Nanobody designs against a ParE toxin

The binder covers a mostly helical face of ParE, the toxin of a type II parDE toxin-antitoxin system from Bacteroidales. Here a row of acidic side chains runs beside a patch of aromatic and aliphatic ones, with a strand at one edge. Structures and effects on binding alike are computed, so they are plausible estimates rather than measurements.

Target: MVLYSLQALDDFDDIFEGLLHWDKIELSVQFTQDYISELKKQCESIPSKLIHINTTYPDHKRFDEKVHRYRRNQNTIWYIIYDIDDNKNIYINKIISNHLTIEEQE

Starting nanobody: QVQLVQSGGGLVQAGGSLRLSCAASVRIRTSYSIGWYRQAPGKQRELVADIKFDGSTNYADSGKGRFTISRDNAKNTVYLQMNRLKPEDTAVYYCHAYRTLVEEIEAWGQGTQVTVSS

The two are predicted to dock like this:
């Protein structure tokens, strides 16, 4: 089972609002909802992983011990920070990108 | 958990105005639809007005042109301004918040009585 902390739900809201109000590209509500849906699918895939990798970045470790990396595109990686209990329940505590949002093509 | 605390109801003469308030315990994000329902005795609860997640507003025909929903993000509060009230507007009014982004969250306010006398 995958459970979301209040912080994780707030991170999803931050991503949703950031995509809607991105000032260089007008993104549709549908695109933004699909983006969030894909991130949710990544969270929901965590229970089926054979190996749960430890977080390496100190700034991420303060949220929890495990990380799932999702490369959205060549410029954007999402880090889903979670824990796993003895019953194999997954607790999603933080969702962090590697830098600015999806528009970054440097 | 979202807790919604309502205020602003009461007794008013027909033709009068009331403003209902709904304060939320957490910041109401853009991902929420928030609005007002009402229920008169012996009737089903019905939508009065809402603000959808895309910022658009929707009004039931019974209050269109007389009622205005608004949001004050600084106060984390949603308002229903009701003008030119009629006896048929008499009901218990409920604030409602709903979110489907990632997890479904639904909350109802405690209800406030609005009574419009002739």
């Amino acid at each position: 089972m995958v459970l979301y902390s209040l912080q994780a739900l707030d991170d999803f809201d931050d991503i949703f609002e950031g995509l809607l109000h991105w000032d260089k590209i007008e993104l549709s509500v549908q695109f933004t909802q699909d983006y969030i849906s894909e991130l949710k699918k990544q969270c929901e895939s965590i229970p089926s992983k054979l190996i749960h990798i430890n977080t390496t970045y100190p700034d991420h470790k303060r949220f929890d011990e495990k990380v799932h990396r999702y490369r959205r595109n060549q410029n954007t990686i999402w880090y889903i920070i979670y824990d796993i209990d003895d019953n194999k329940n997954i607790y999603i505590n933080k969702i962090i990108s590697n830098h600015l949002t999806i528009e970054e093509q440097e | 958990q979202v807790q919604l605390v309502q205020s602003g109801g009461g007794l008013v003469q027909a033709g009068g105005s009331l403003r209902l308030s709904c304060a939320a315990s957490v910041r109401i994000r853009t991902s929420y639809s928030i609005g007002w329902y009402r229920q008169a005795p012996g009737k089903q609860r019905e939508l009065v007005a809402d603000i959808k997640f895309d910022g658009s507003t929707n009004y039931a025909d019974s209050g269109k042109g007389r009622f205005t929903i608004s949001r004050d993000n600084a106060k984390n509060t949603v308002y229903l301004q009701m003008n030119r009230l009629k006896p048929e507007d008499t009901a218990v009014y409920y604030c409602h918040a709903y979110r489907t982004l990632v997890e479904e969250i639904e909350a109802w306010g405690q209800g406030t009585q609005v009574t419009v006398s002739s």

Numbering is sequential along each chain. Every replacement is in the binder, and the residues it contacts belong to the target. Each design is made from and compared with the parent, the best design so far.

The first design carries V102→P in CDR3. The valine packs on the target's Y4, L9 and F12, and its backbone hydrogen-bonds to K40. The design is predicted to bind worse, and it has no reliable placement on the target. Proline constrains the backbone, which may spoil the loop's fit.

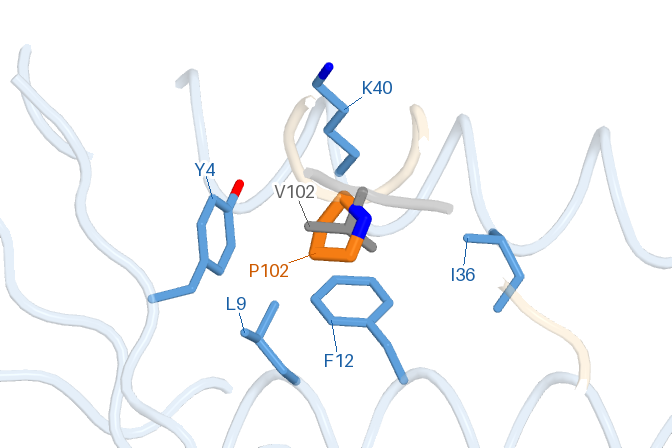
V102→P near target Y4, L9, F12 and K40, with the old side chain gray, the new one orange and target residues blue. Here and below, any dashes link polar atoms that lie close in one sampled model; the text counts only contacts that most of the models share.

R99→I replaces a CDR3 arginine that forms a salt bridge with D13, packs on L9 and hydrogen-bonds to the L9 backbone. This design ranks worse. Its position on the target is uncertain, leaving open whether the lost polar contacts or isoleucine's shape is responsible.

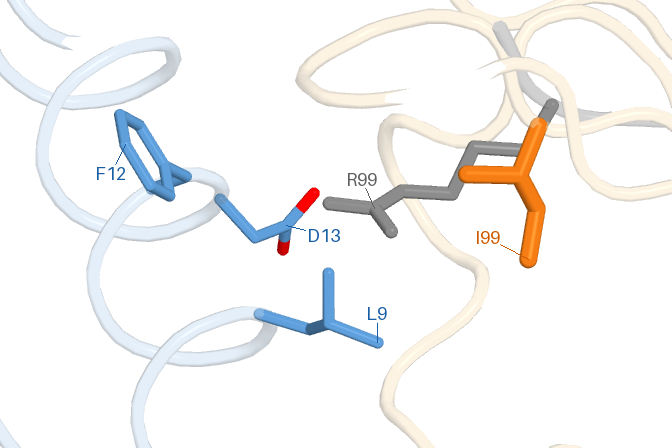
R99→I with target L9, F12 and D13.

In CDR1, R29 forms salt bridges with D10, D14 and E17 and packs on D13. With R29→K, the nanobody is expected to be a weaker binder, and no dependable complex emerges. Lysine keeps the charge but probably cannot span the acidic row as arginine's broad guanidinium group does.

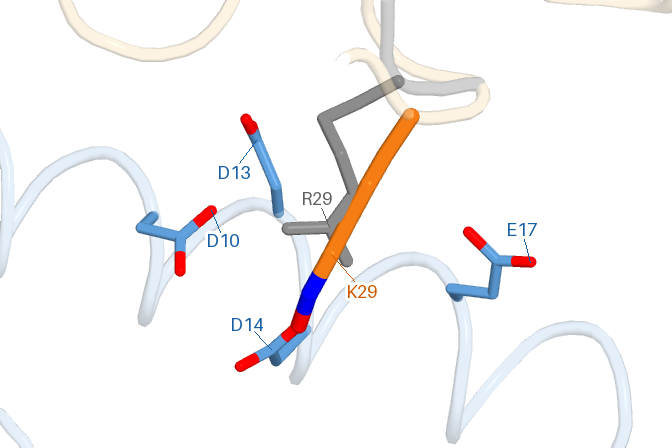
R29→K with target D10, D13, D14 and E17.

R29→G/V102→I removes that same arginine from the acidic row and enlarges the valine lying against Y4, L9 and F12. The pair ranks worse. Its binding mode is unresolved, and either replacement could be the cause.

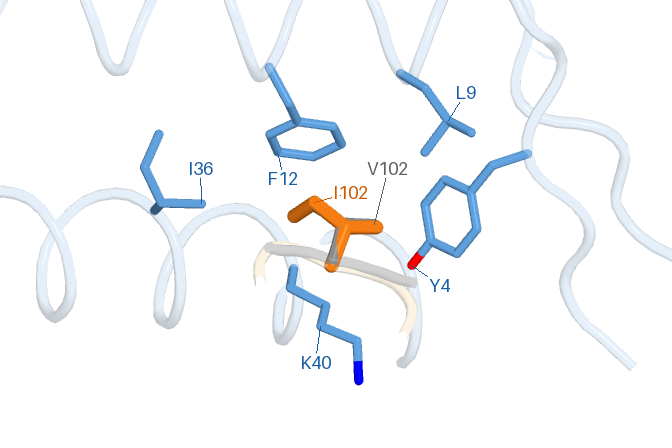
V102→I with target Y4, L9, F12, I36 and K40.

E103→V changes a CDR3 glutamate that packs on Y4 and L9. The design is predicted to bind better and becomes the parent. Valine touches the same residues, while the binder's R99 stops packing on L9. A nonpolar side chain likely suits this patch better than a carboxylate with no salt-bridge partner.

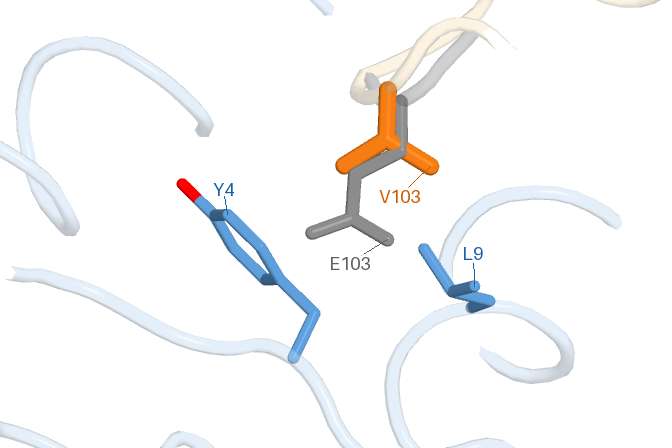
E103→V with target Y4 and L9.

R29→T/F53→Y alters both the arginine on the acidic row and a CDR2 phenylalanine that packs on the target's V29. The result ranks worse. T29 packs on and hydrogen-bonds to D13, Y53 only grazes L20, and the binder's R27 gains a salt bridge with D14. Both original sets of contacts are disrupted, so both replacements may contribute.

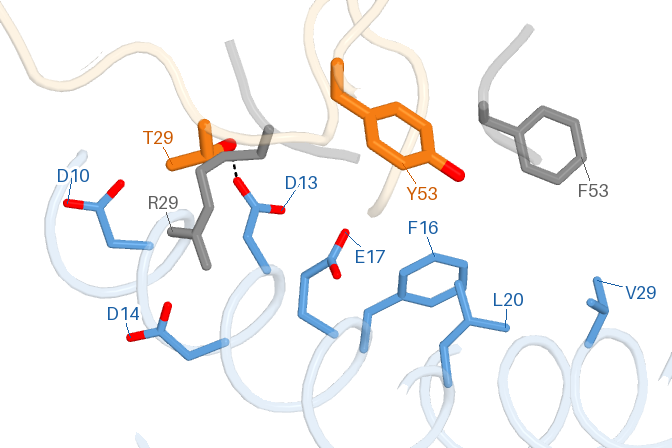
R29→T/F53→Y with target D10, D13, D14, E17, L20 and V29.

R99→M replaces the arginine that still pairs with D13 and hydrogen-bonds to the L9 backbone. A far weaker binder is expected. No trustworthy arrangement is found; perhaps methionine takes up much of arginine's space without returning its polar contacts.

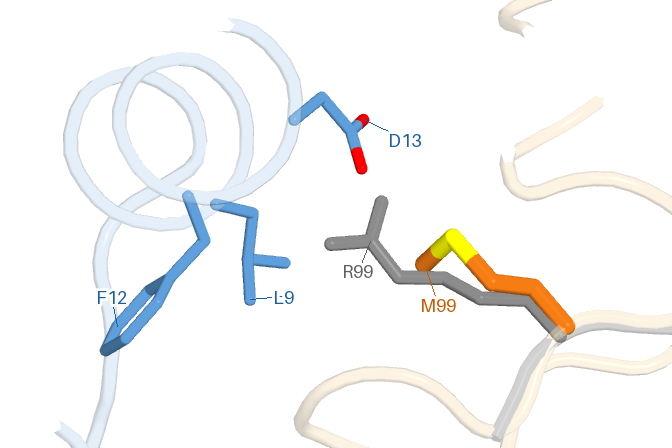
R99→M with target L9, F12 and D13.

L101→Y puts an aromatic ring in place of the CDR3 leucine that packs on F16 and I36. It ranks far worse, with no convincing placement. Tyrosine may be too bulky or too polar for this hydrophobic site.

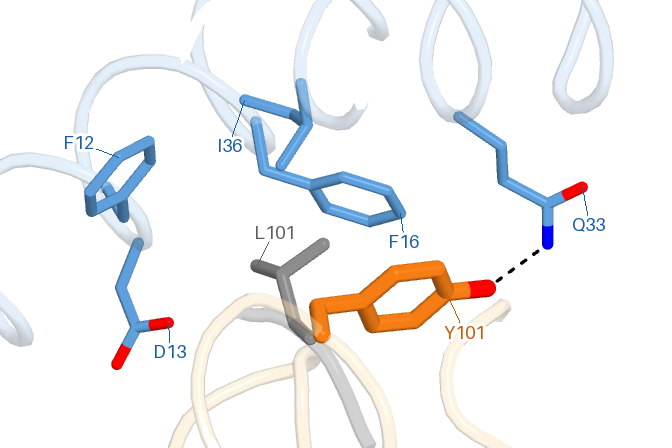
L101→Y with target F12, D13, F16, Q33 and I36.

V102→Y makes a similar change at the valine that contacts Y4, L9, F12 and K40. The design is predicted to bind much worse, and its orientation is uncertain. The space filled by a compact valine probably cannot take a large ring.

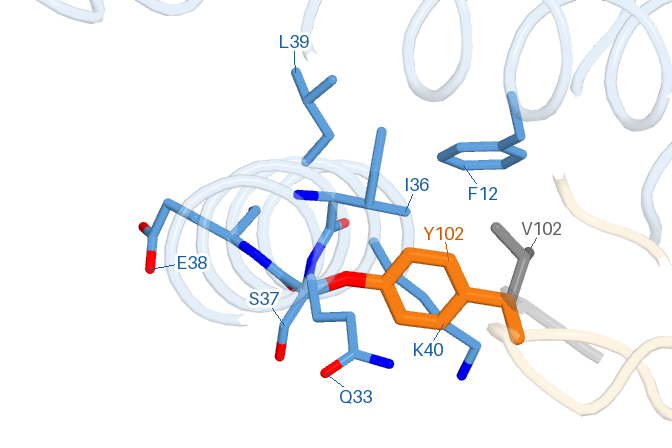
V102→Y with target F12, Q33, I36 and K40.

S31→F/R99→S changes a CDR1 serine that hydrogen-bonds to D13, along with the arginine that contacts D13 and the L9 backbone. The combination ranks far worse and yields no reliable complex. Both replacements remove a partner of D13, but this design alone cannot separate their effects.

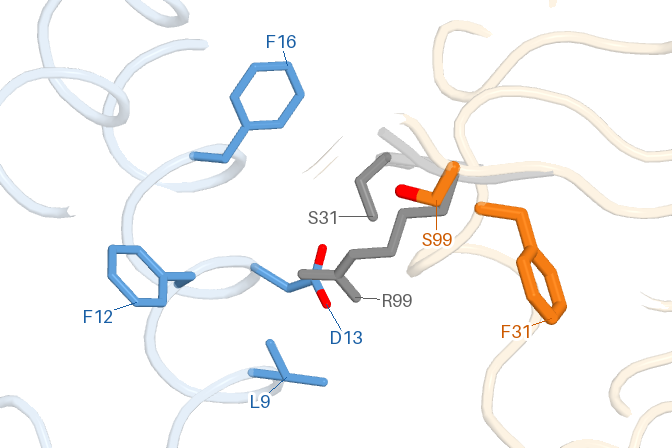
R99→S/S31→F laid onto the earlier design's pose, with target L9, F12, D13 and F16.

S31→F on its own replaces just the serine bonded to D13. This is expected to be a weaker binder. F31 makes no consistent contact, and the binder's R27 takes over from R29 at D10, D13 and D14, as if the ring displaces CDR1. The drop is smaller than with the pair, suggesting that R99→S adds a cost there.

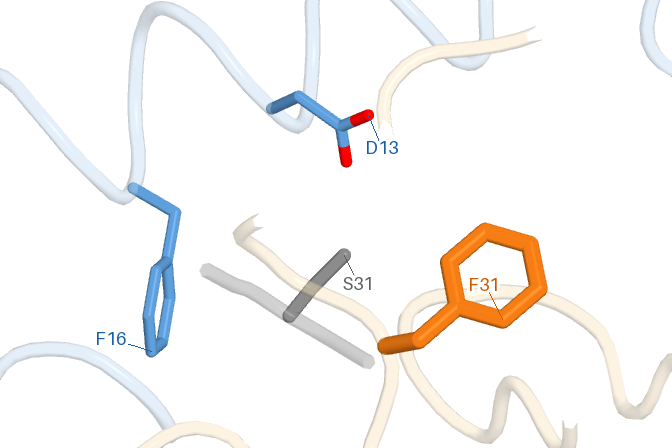
S31→F with target D13 and F16.

L101→A shortens the leucine resting on F16 and I36. Much worse binding is predicted, and the nanobody finds no settled position. Taken with the tyrosine result, this suggests that the site needs a nonpolar side chain of about leucine's size.

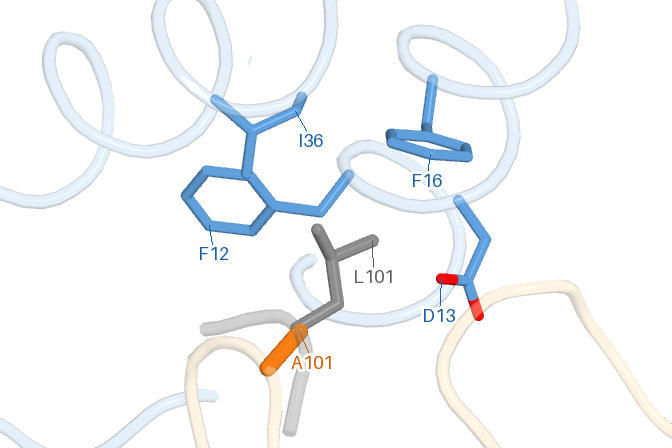
L101→A with target F12, D13, F16 and I36.

F53→I/Y98→L replaces the phenylalanine on the target's V29 and a CDR3 tyrosine with no consistent target contact. The design ranks better and becomes the parent. I53 still packs on V29, and L98 likewise makes no lasting contact. These contacts do not explain the gain, and neither replacement can be credited alone.

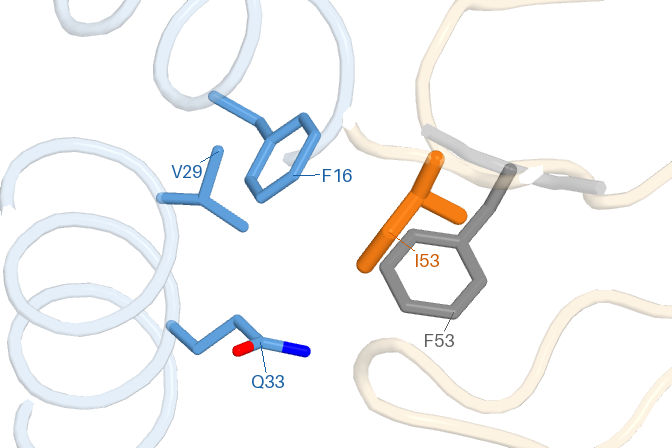
F53→I with target F16, V29 and Q33.

R29→Y exchanges the arginine paired with D10, D14 and E17 for an uncharged ring. It is expected to be a far weaker binder. Y29 only brushes D14 and E17, and the binder's S31 loses the packing on F16 that it has in this parent. Losing the salt bridges is the likely main cost.

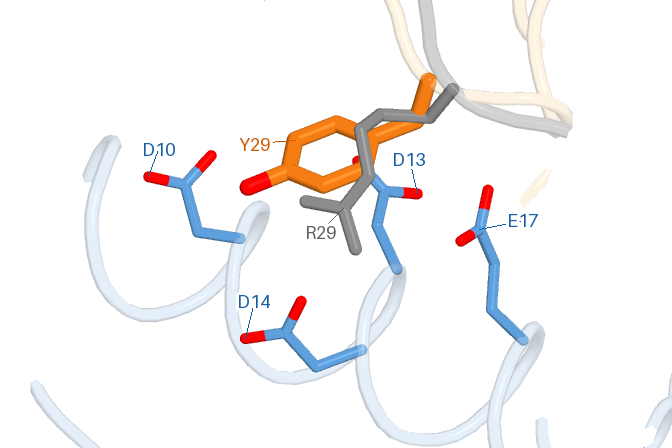
R29→Y with target D10, D13, D14 and E17.

R29→N/S31→A changes that arginine together with the serine, which hydrogen-bonds to D13 and packs on F16. This pair ranks far worse. N29 hydrogen-bonds to D13, both new residues pack on it, and the binder's R27 pairs with D14. These contacts apparently cannot make up for the lost ones, though each replacement's share is unknown.

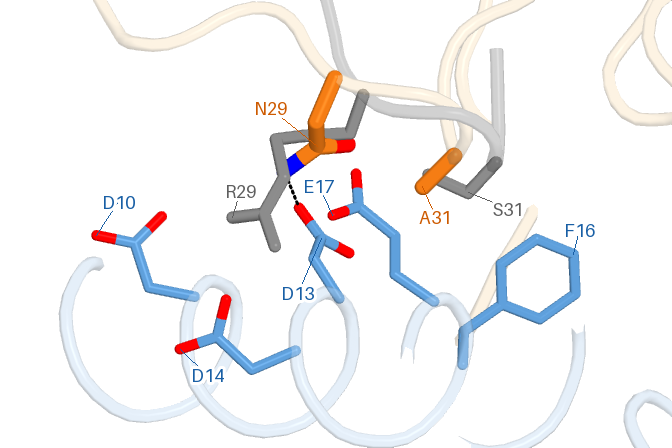
R29→N/S31→A with target D10, D13, D14, F16 and E17.

R99→K/V102→T replaces the arginine, whose only contact is now the D13 salt bridge, and the valine at Y4, L9, F12 and K40. The design is predicted to bind far worse, without a credible placement. Threonine's hydroxyl may sit poorly among nonpolar neighbors, but the lysine could also be responsible.

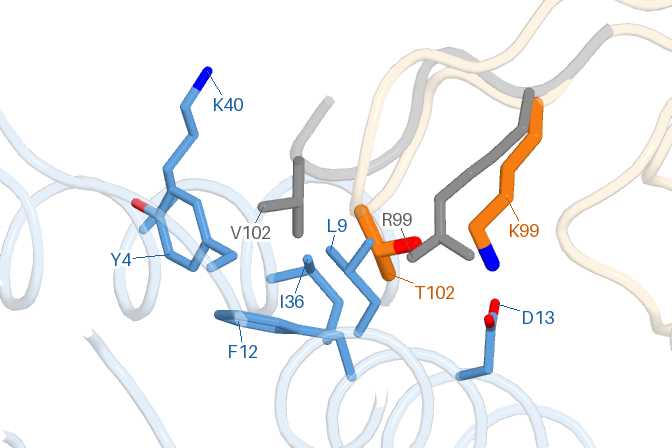
V102→T/R99→K laid onto the earlier design's pose, with target Y4, L9, F12, D13 and K40.

S31→R puts a positive charge where serine contacts D13 and F16. It ranks far worse. R31 packs on both without forming a salt bridge. Elsewhere in the binder, R27 pairs with D14, but R29 loses D10 and E17, and T30 loses its backbone hydrogen bond to E17. As with phenylalanine, a large side chain seems to push CDR1 out of place.

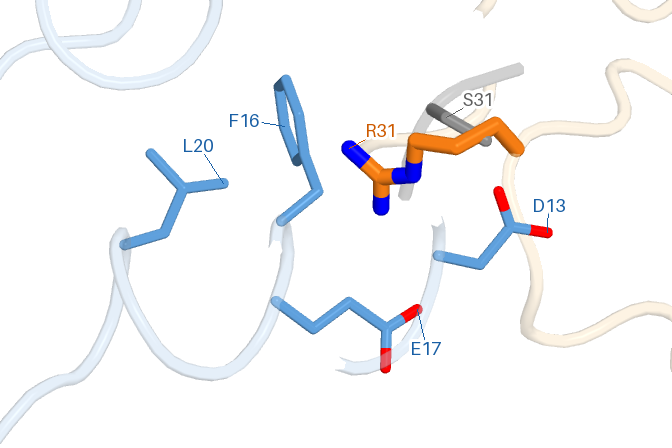
S31→R with target D13, F16, E17 and L20.

R99→T replaces the arginine paired with D13 with a short, polar residue. The design is predicted to bind better and is kept. T99 makes no consistent target contact, but the binder's L101 gains packing on F12 and D13, so the loop may be settling more closely. The salt bridge appears dispensable in this parent. The other replacements at 99 have different parents or accompanying changes, and the contacts do not show why threonine fares better.

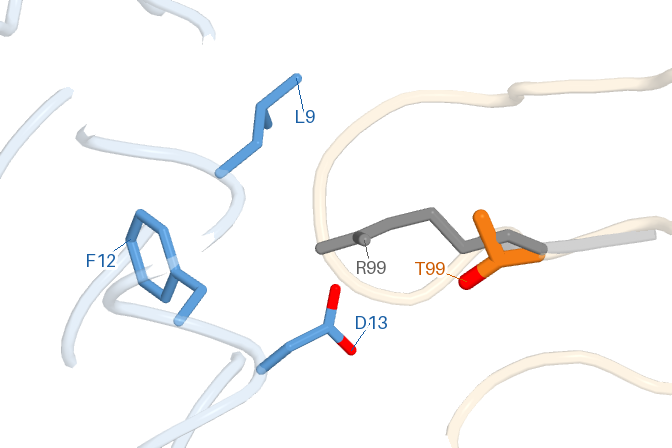
R99→T with target L9, F12 and D13.

The best design overall is F53→I/Y98→L/R99→T/E103→V. It ranks far better than the starting nanobody, and its interface is predicted with confidence.

Final nanobody: QVQLVQSGGGLVQAGGSLRLSCAASVRIRTSYSIGWYRQAPGKQRELVADIKIDGSTNYADSGKGRFTISRDNAKNTVYLQMNRLKPEDTAVYYCHALTTLVVEIEAWGQGTQVTVSS

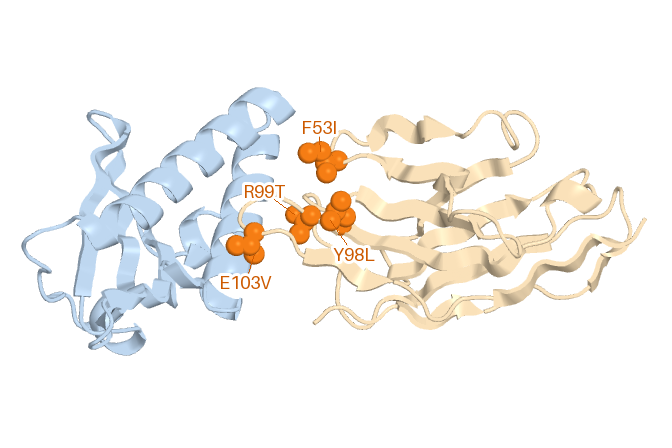
The final complex, with the target pale blue, the binder pale orange and side chains that differ from the start as orange spheres.

Against this target, the predictions favor a binder that meets the acidic row with CDR1 and the hydrophobic patch with CDR3. In CDR1, they favor arginine at 29 to reach the target's D10, D14 and E17, with even lysine falling short. They also favor a small residue at 31, where serine hydrogen-bonds to D13 and bulky side chains appear to disturb the loop. The binder's R27 and T30 add contacts with E17, though neither is varied here.

In CDR3, the preference is for moderately sized aliphatic side chains: leucine at 101 against the target's F12, F16 and I36, valine at 102 against Y4, L9 and F12, and valine rather than glutamate at 103 against Y4 and L9. The predictions argue against tyrosine or alanine at 101 and tyrosine or proline at 102. Isoleucine at 53, on the target's V29 and Q33, is supported only together with leucine at 98. Position 99 need not touch the target, and threonine is favored there in the final background, while isoleucine and methionine rank worse in earlier ones.